Designing a minibinder against a Bacillaceae YpiF family protein

The site on this YpiF family protein poses a problem of mixed chemistry. Hydrophobic side chains on a strand and an adjoining loop lie beside a helical surface where methionines mingle with glutamines. A binder has to cover the greasy parts without stranding polar groups that would otherwise bond to water. Computation supplies all the structures here and decides whether each change helps, hurts or leaves binding alone; nothing is measured.

Target: MKWTFKETGMYEESKEYVDSLIIPMNPITFGAQMKQFSSMHEFMTILTMEVEKQLKGRLLLMPALTYWSEGQEKAGLIDIWKVKLAEAEFKHIFWITSDSEWKRYEDKLPGTLLWIPAIGLEYLEEGQARQMMNDQVRQIIDMLTQSWNK

Starting binder, 94 residues: SESFARRPVRSVLRFFAKVATEDLKDPKAERKIAAILREFDESGTDDLDKLQAFALAGALVVIHASGDDKATREKAALYGDQMGEEAVRRLLAD

This is the structural model for those sequences.
């Protein structure tokens, strides 16, 4: 299930089966690192959309949680999300990111932190970029499946 | 079992090993990626910055091996600067 008007309209009747939440976490900035962070964002968008597509019926893919790479108070952001997630019935929560700083907050996050290396797809040949993405999607699906079987 | 952070990095390194072997047919690039993969395995690290450096090292081997011209070297340098090439060089030197 994607965060769209059409698909979220089915949530109430599907919530017994849609028991897992994926929350992408993407940093943004202006200046010298804009290309790096936009590349990370594009990579994360393609990855998470394909993961939802292959595992549809169990996942709700949230819009990316977007924050400033510097100055964002991450602990307070987690506190706000904890309150909202406590109002929901998700059995499994997955936070997915290429931002390594979230490791410091792993114990504070409800659910599981999934860190993925940032790969600049724009530096690869189109066929190579597609195969790289497929391999990463496979790794995420395997990790999700393992978490569900626990 | 291998940590969740290490699985995607192993997948990346194996992918670049295939590129070096099947697409580039470059035994030197293949050996460099195999060495990076051995160091990755032996390190056992879960440090995310080091894990990112391993993934970047694999990418840089392939980008550099894709051509010996100025444009390829500039692309590799730009990618390295954006993705922390200095951390990678330090990792590979140690």
């Amino acid at each position: 299930m994607k965060w769209t008007f059409k698909e979220t309209g089915m949530y109430e009747e599907s919530k017994e089966y849609v028991d897992s939440l994926i929350i992408p976490m993407n940093p943004i900035t202006f200046g010298a690192q804009m290309k790096q962070f936009s590349s990370m964002h594009e990579f994360m968008t393609i990855l998470t959309m394909e993961v939802e597509k292959q595992l549809k019926g169990r996942l709700l893919l949230m819009p990316a949680l977007t924050y400033w790479s510097e100055g964002q108070e991450k602990a307070g952001l987690i506190d706000i999300w904890k309150v909202k997630l406590a109002e929901a019935e998700f059995k499994h929560i997955f936070w997915i990111t290429s931002d390594s700083e979230w490791k410091r907050y792993e114990d504070k996050l409800p659910g599981t932190l999934l860190w993925i290396p940032a790969i600049g797809l724009e530096y690869l040949e189109e066929g190579q970029a597609r195969q790289m993405m497929n391999d990463q999607v496979r790794q995420i699906i395997d990790m999700l499946t393992q978490s569900w079987n626990k | 079992s291998e940590s969740f952070a290490r699985r995607p990095v192993r997948s990346v390194l194996r992918f670049f090993a295939k590129v070096a072997t099947e697409d580039l047919k470059d035994p030197k690039a293949e050996r460099k990626i195999a060495a990076i993969l051995r160091e990755f395995d032996e390190s056992g690290t879960d440090d995310l910055d080091k894990l990112q450096a391993f993934a970047l090292a694999g990418a840089l081997v392939v980008i550099h091996a894709s051509g010996d011209d100025k444009a390829t070297r500039e692309k590799a340098a730009l990618y390295g600067d954006q993705m922390g090439e200095e951390a990678v060089r330090r990792l590979l030197a140690d």

In the starting model, binder helix 1 runs along the target from Leu114 and Met143 to Met132 and Gln128. Helix 3 covers the target's Trp115 and Pro117, and helix 4 meets its Tyr123. Every substitution is in the binder, and each step is compared with the parent, meaning the best design so far.

1. Asp23→Lys leaves predicted binding about the same. This helix 1 residue gives up a hydrogen bond to the target's Gln128 and forms a salt bridge with Glu125, while binder Gln82 loses its hydrogen bond to the target's Tyr123. The polar gains and losses may simply cancel. The parent stays.

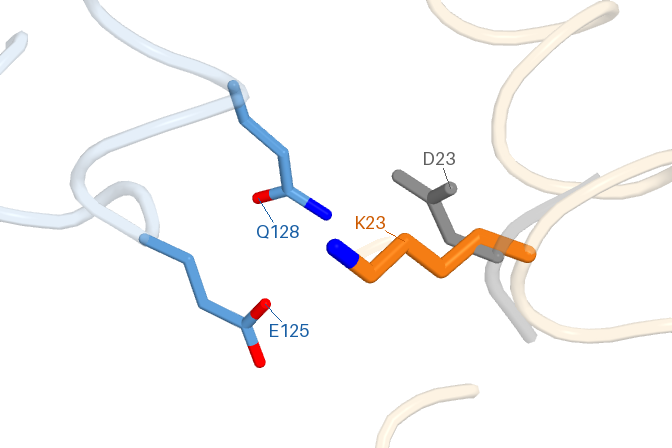
Asp23→Lys near target Glu125 and Gln128, with the old side chain gray, the new one orange and target residues blue. Only one of the repeated predictions is pictured each time, with dashes for its possible hydrogen bonds; the discussion ignores those that don't recur across predictions.

2. Tyr79→Phe, in helix 4, comes out level in the prediction. The ring still lies against the target's Tyr123 and now touches Gly120, though binder Gln82 again loses its bond to Tyr123. The hydroxyl at position 79 seems dispensable, but removing it gains nothing, so it is retained.

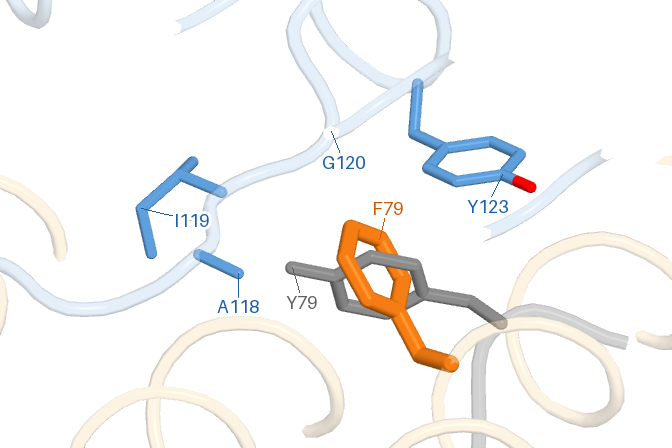
Tyr79→Phe beside target Ala118, Ile119, Gly120 and Tyr123.

3. With Val9→Leu, Phe16→Gln and Val19→Ile, all in helix 1, predicted binding is far weaker. The variant has no reliable docked position, so its contacts cannot be read. In the parent, Val9 rests on the target's Trp115 and Pro117, Phe16 on Leu124 and Met132, and Val19 on Gln128. Putting an amide against leucine and methionine is a plausible cost, but the larger aliphatic side chains could also fit badly. All are discarded.

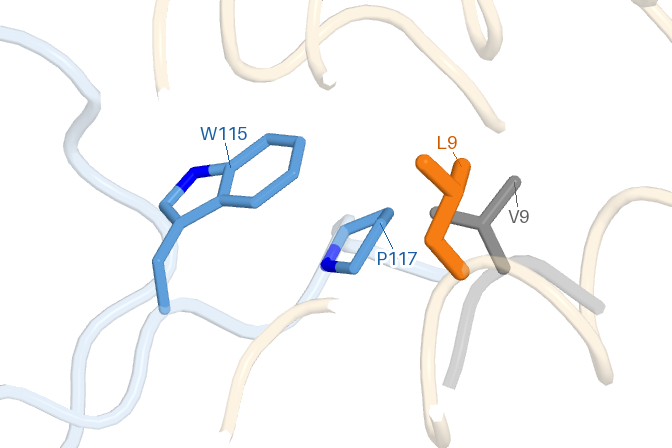
Val9→Leu with target Trp115 and Pro117.

4. The combination of Phe15→Trp, Gln52→Ile and Tyr79→Ile falls far behind in the prediction. Its placement is too uncertain to interpret. The parent's Phe15 covers the target's Gln128, Gln131 and Met132, where an indole might be too bulky, and its Tyr79 leans on Tyr123. Binder Gln52, in helix 3, hydrogen-bonds to the backbone of the target's Ala118, which an isoleucine side chain cannot do. No single substitution can be blamed, and the parent stands.

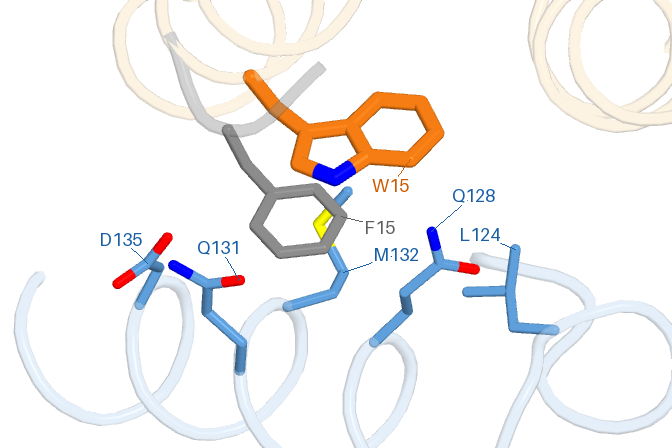
Phe15→Trp among target Leu124, Gln128, Gln131, Met132 and Asp135.

5. Leu78→Phe makes no real difference to predicted binding. From helix 4, the larger side chain keeps contact with the target's Tyr123 and extends to Lys35 and Gln36, while binder Gln82 loses its bond to Tyr123. Covering these flexible polar side chains probably offers little hydrophobic reward. Leucine stays.

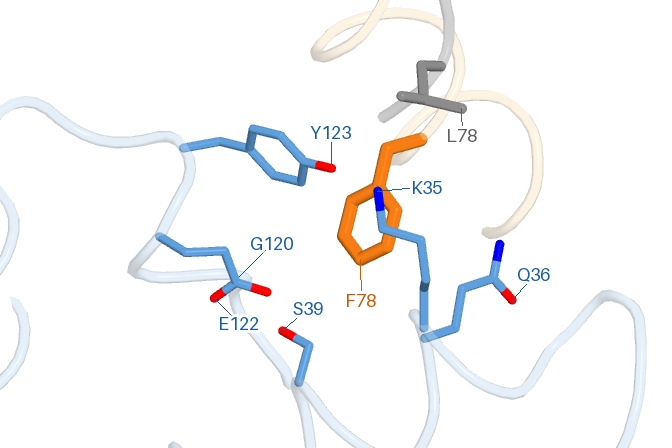
Leu78→Phe with target Lys35, Gln36 and Tyr123 among the surrounding residues.

6. Phe4→Tyr is predicted to bind about as well as the parent. Near the start of helix 1, either ring sits against the target's Thr112, Leu114 and Met143. The added hydroxyl is accommodated but finds no hydrogen-bond partner on the target, and it is not carried forward.

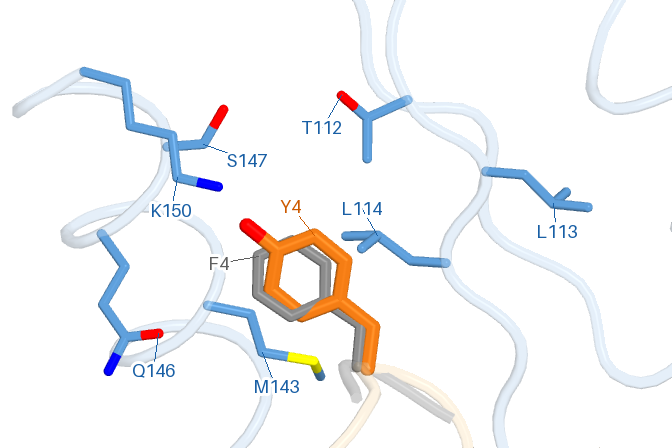
Phe4→Tyr near target Thr112, Leu114 and Met143.

7. Together, Phe15→Pro, Phe16→Asn and Gln52→Glu are predicted to bind far worse. No trustworthy complex emerges, so any explanation is an inference. Both rings that cover the target's Met132 disappear, and proline, lacking a backbone NH, may disrupt helix 1. Glutamate also brings a charge beside the target's Trp115 and Pro117 and cannot donate a hydrogen bond as glutamine can. The set is dropped.

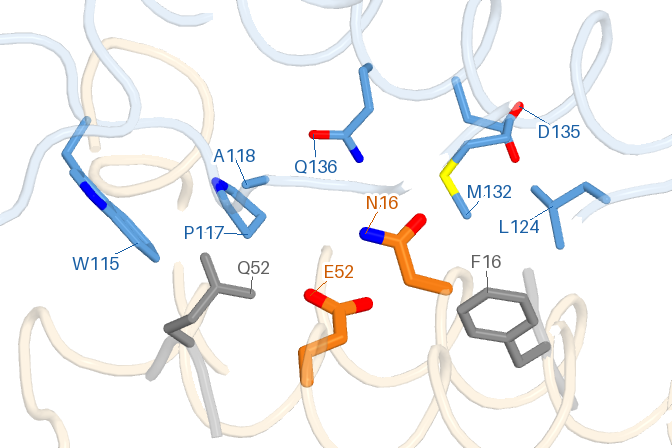
Gln52→Glu and Phe16→Asn, laid onto the parent's pose, with target Trp115, Pro117, Ala118, Leu124 and Met132.

8. Asp49→Phe, Leu78→Tyr and Tyr79→Leu jointly leave the prediction essentially unchanged. In helix 3, Phe49 replaces a hydrogen bond to the target's Ser100 with packing on Ser100 and Glu101. Binder Tyr78 keeps contact with the target's Tyr123 and bonds to the backbone of Gln36, whereas Leu79 makes no lasting contact and Gln82 loses its bond to Tyr123. Neither Asp49 nor a ring at 79 looks essential, although compensation is possible. The parent is kept.

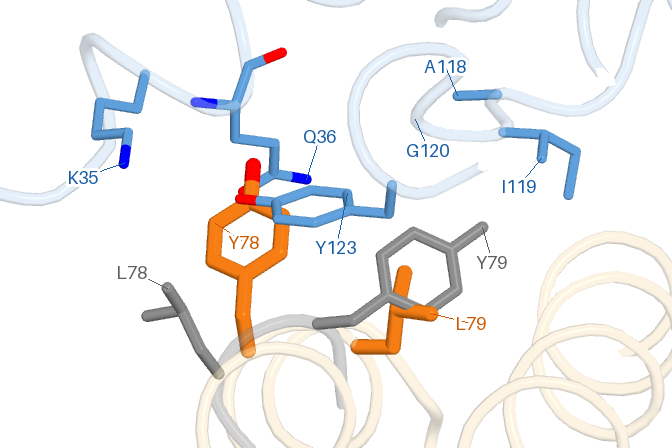
Leu78→Tyr and Tyr79→Leu near target Lys35, Gln36, Gly120 and Tyr123.

9. For Gln52→Tyr, predicted binding holds steady. Tyrosine preserves both the packing on the target's Trp115 and Pro117 and the hydrogen bond to the Ala118 backbone, which may be why so different a side chain is tolerated. Elsewhere, binder Ile63 reaches the target's Tyr123 and Lys75 pairs with Glu122, but Phe16 leaves Leu124, and Tyr79 and Gln82 lose their hold on Tyr123. Glutamine remains.

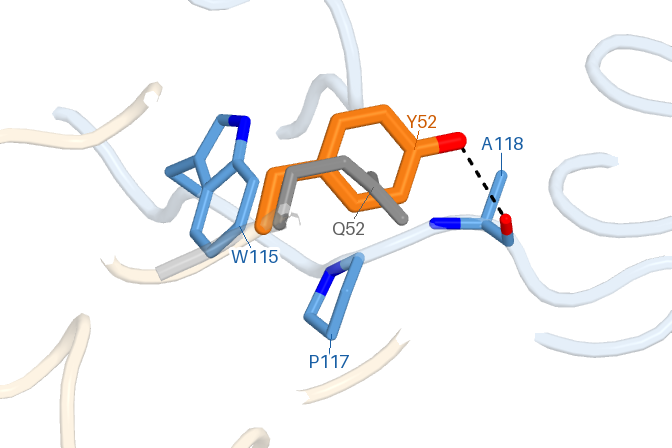
Gln52→Tyr against target Trp115, Pro117 and Ala118.

10. Predicted binding is much weaker after Phe4→Met, Val9→Ile and Val19→Trp. The model cannot place this variant with confidence. All the side chains remain hydrophobic, so shape is a likelier problem than polarity: position 4 loses its ring by the target's Met143, position 9 grows against Trp115 and Pro117, and position 19 grows greatly beside Gln128. Step 3 also enlarges Val9, which is suggestive but isolates nothing. None is adopted.

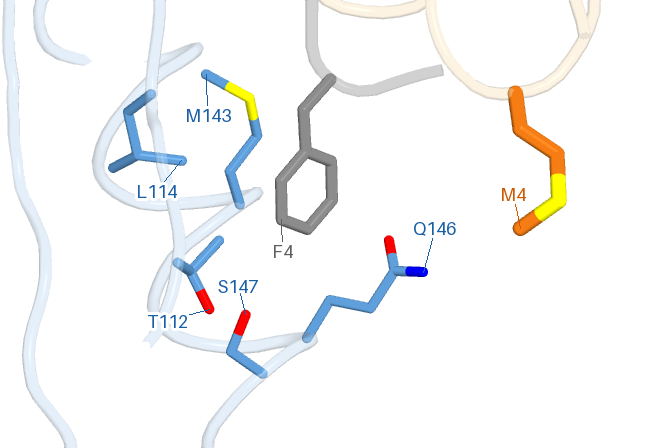
Phe4→Met, laid onto the parent's pose, near target Thr112, Leu114 and Met143.

11. Pro8→Ser comes out ahead in the prediction. In helix 1, proline packs against the target's Ile116, Pro117 and Met143. Serine surrenders that packing, keeps the backbone hydrogen bond to Gln136 and adds a side-chain bond to it. Nearby, binder Phe4 moves off the target's Thr112 toward Gln139 and Ile140, Ala5 meets Trp115, and Arg7 releases Gln146. A small polar residue probably both satisfies Gln136 and lets this end of the helix settle better. This design becomes the parent.

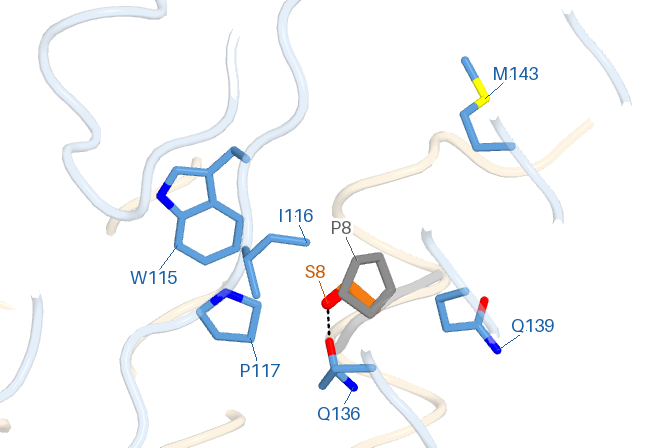
Pro8→Ser with target Ile116, Pro117, Gln136, Gln139 and Met143.

12. With Val19→Met, Asp68→Asn and Lys75→Thr, predicted binding is stronger. Binder Met19 keeps contact with the target's Gln128 and reaches Leu124, as suits a long, flexible hydrophobe. Loop position 68 has no stable target contact before or after, and Thr75 only grazes the target's Tyr123, on which lysine had packed. That tyrosine gains packing from binder Ile63 and Ala71 and a hydrogen bond from Glu74. Meanwhile, binder Phe16, Tyr79 and Met83 leave the target's Leu124, Tyr123 and Ala118, respectively. Either the longer reach or the regrouping could explain the gain, and all three substitutions enter the parent.

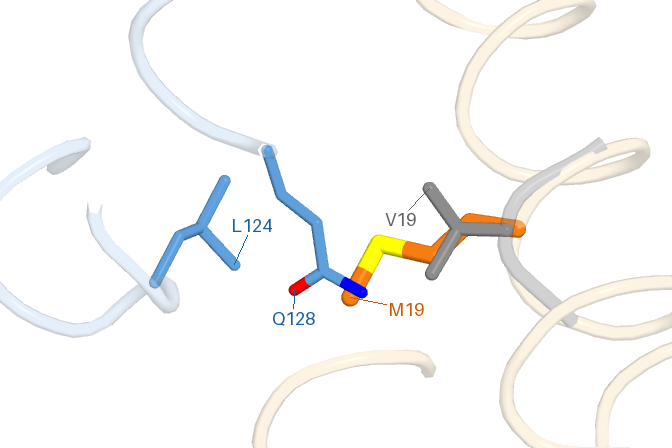
Val19→Met beside target Leu124 and Gln128.

13. Leu51→Lys neither gains nor loses ground in the prediction. This helix 3 position still lies on the target's Trp115, presumably because lysine's methylene chain can stand in for leucine. New links appear from binder Ser11 to the target's Gln136 and from Glu74 to Lys35, without net benefit. Leucine is kept.

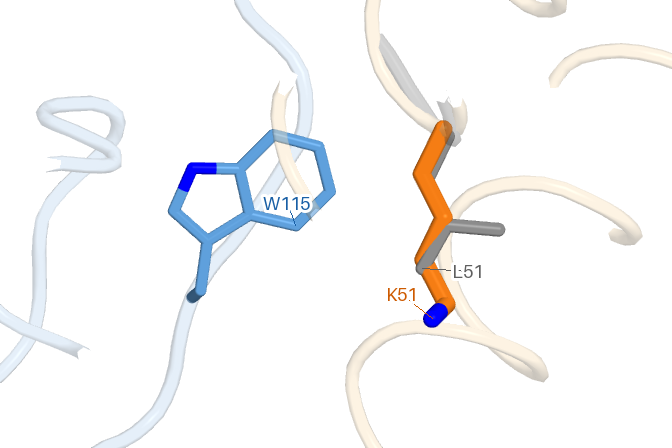
Leu51→Lys against target Trp115.

14. The variant with Phe15→Asn, Val62→Leu and Leu78→Ile is predicted to bind much like the parent. Binder Asn15 still touches the target's Met132 and trades the ring's other packing for hydrogen bonds to Gln131 and Asp135. Position 62 only brushes the target's Leu124 either way, Ile78 just grazes Gln36, and binder Glu74 forms a salt bridge with Lys35. Position 15 apparently borders enough polar surface to accept an amide in place of a ring. The parent is unchanged.

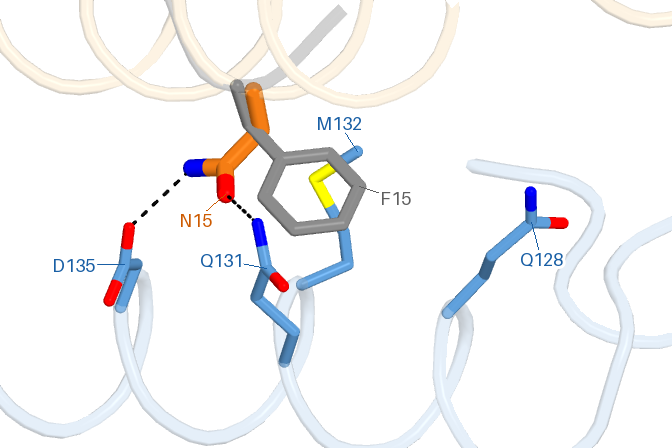
Phe15→Asn with target Gln128, Gln131, Met132 and Asp135.

15. Phe4→Leu, Leu51→Val and Glu74→Lys come out behind in the prediction. Binder Leu4 touches the same target residues as the ring (Leu114, Ile116, Gln139, Ile140 and Met143), and Val51 still meets Trp115, though smaller side chains may fill these spaces less well. In helix 4, Lys74 loses glutamate's hydrogen bond to the target's Tyr123 and puts a positive charge in the neighborhood of Lys35. Any of these could contribute, and none is retained.

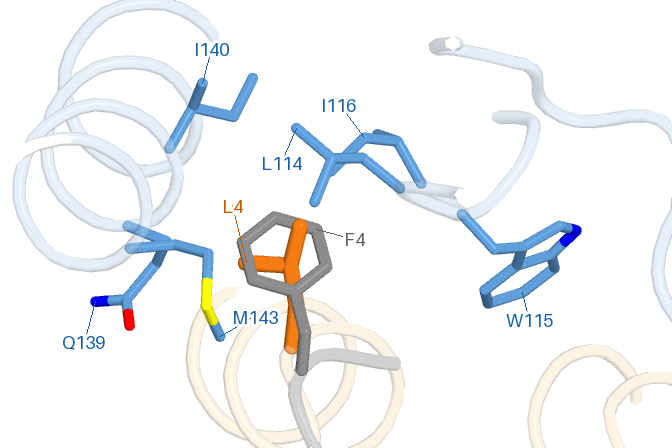
Phe4→Leu among target Leu114, Trp115, Ile116, Gln139, Ile140 and Met143.

16. The design carrying Ser11→Asn, Ile33→Val and Ile63→His is predicted to bind better. Binder Ser11 merely touches the target's Gln139, whereas asparagine, both a donor and an acceptor, bonds to Gln136 and Gln139 and packs on Asp135. Position 33, in helix 2, stays clear of the target, and His63, in helix 3, keeps isoleucine's contact with Tyr123. The target's Gln139 also gains packing from binder Arg7 and bonds to the backbones of Phe4 and Ser8, while binder Gln52 loses its packing on Ala118. The richer polar network is a plausible cause, though Asn11 is not tested alone. All three are carried forward.

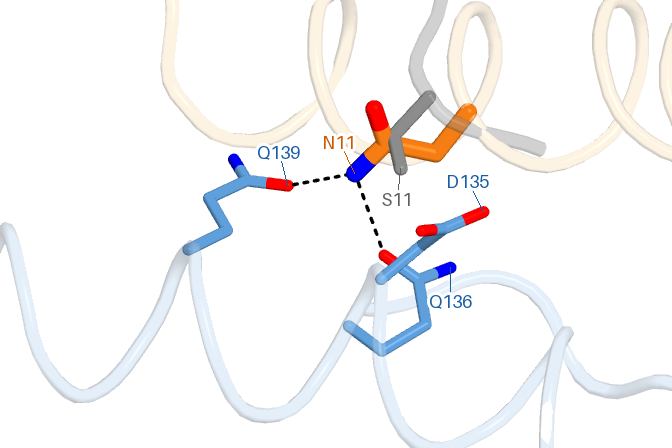
Ser11→Asn with target Asp135, Gln136 and Gln139.

The design from step 16 is the best overall, with a confidently modelled interface and predicted binding far stronger than at the start. It carries Pro8→Ser, Ser11→Asn, Val19→Met, Ile33→Val, Ile63→His, Asp68→Asn and Lys75→Thr.

Final binder: SESFARRSVRNVLRFFAKMATEDLKDPKAERKVAAILREFDESGTDDLDKLQAFALAGALVVHHASGNDKATRETAALYGDQMGEEAVRRLLAD

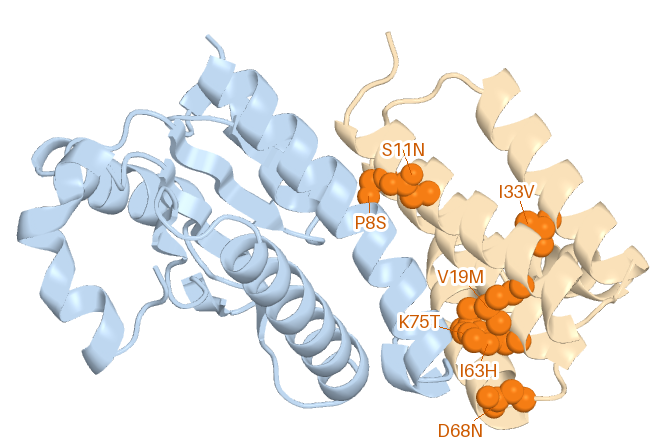
The final complex, with the target pale blue, the binder pale orange and side chains that differ from the start shown as orange spheres.

For this target, the predictions favor a binder whose helix 1 combines hydrophobic packing with compact polar side chains. That means an aromatic ring at position 4 by the target's Leu114 and Met143, valine at 9 on Trp115 and Pro117, Val12 and Phe16 over Ile119 and Met132, and methionine at 19 reaching Leu124. Among these sit binder Ser8 and Asn11, which satisfy the target's Gln136 and, together, Gln139. Only Ser8 shows a predicted gain on its own.

On helix 3, the predictions favor aliphatic surface at binder positions 48 and 51 against the target's Trp115, and a side chain at 52 that can bond to the Ala118 backbone. Binder His63, Ala71 and Glu74 surround the target's Tyr123, with the glutamate also pairing with Lys35. Positions 15, 23, 49, 78 and 79 accept some variety without predicted benefit. The changes to be wary of are enlarging Val9, making Phe16 polar, removing the ring at 4, putting proline at 15, losing the hydrogen-bond donor at 52 and reversing the charge at 74, although each is tested only alongside other substitutions.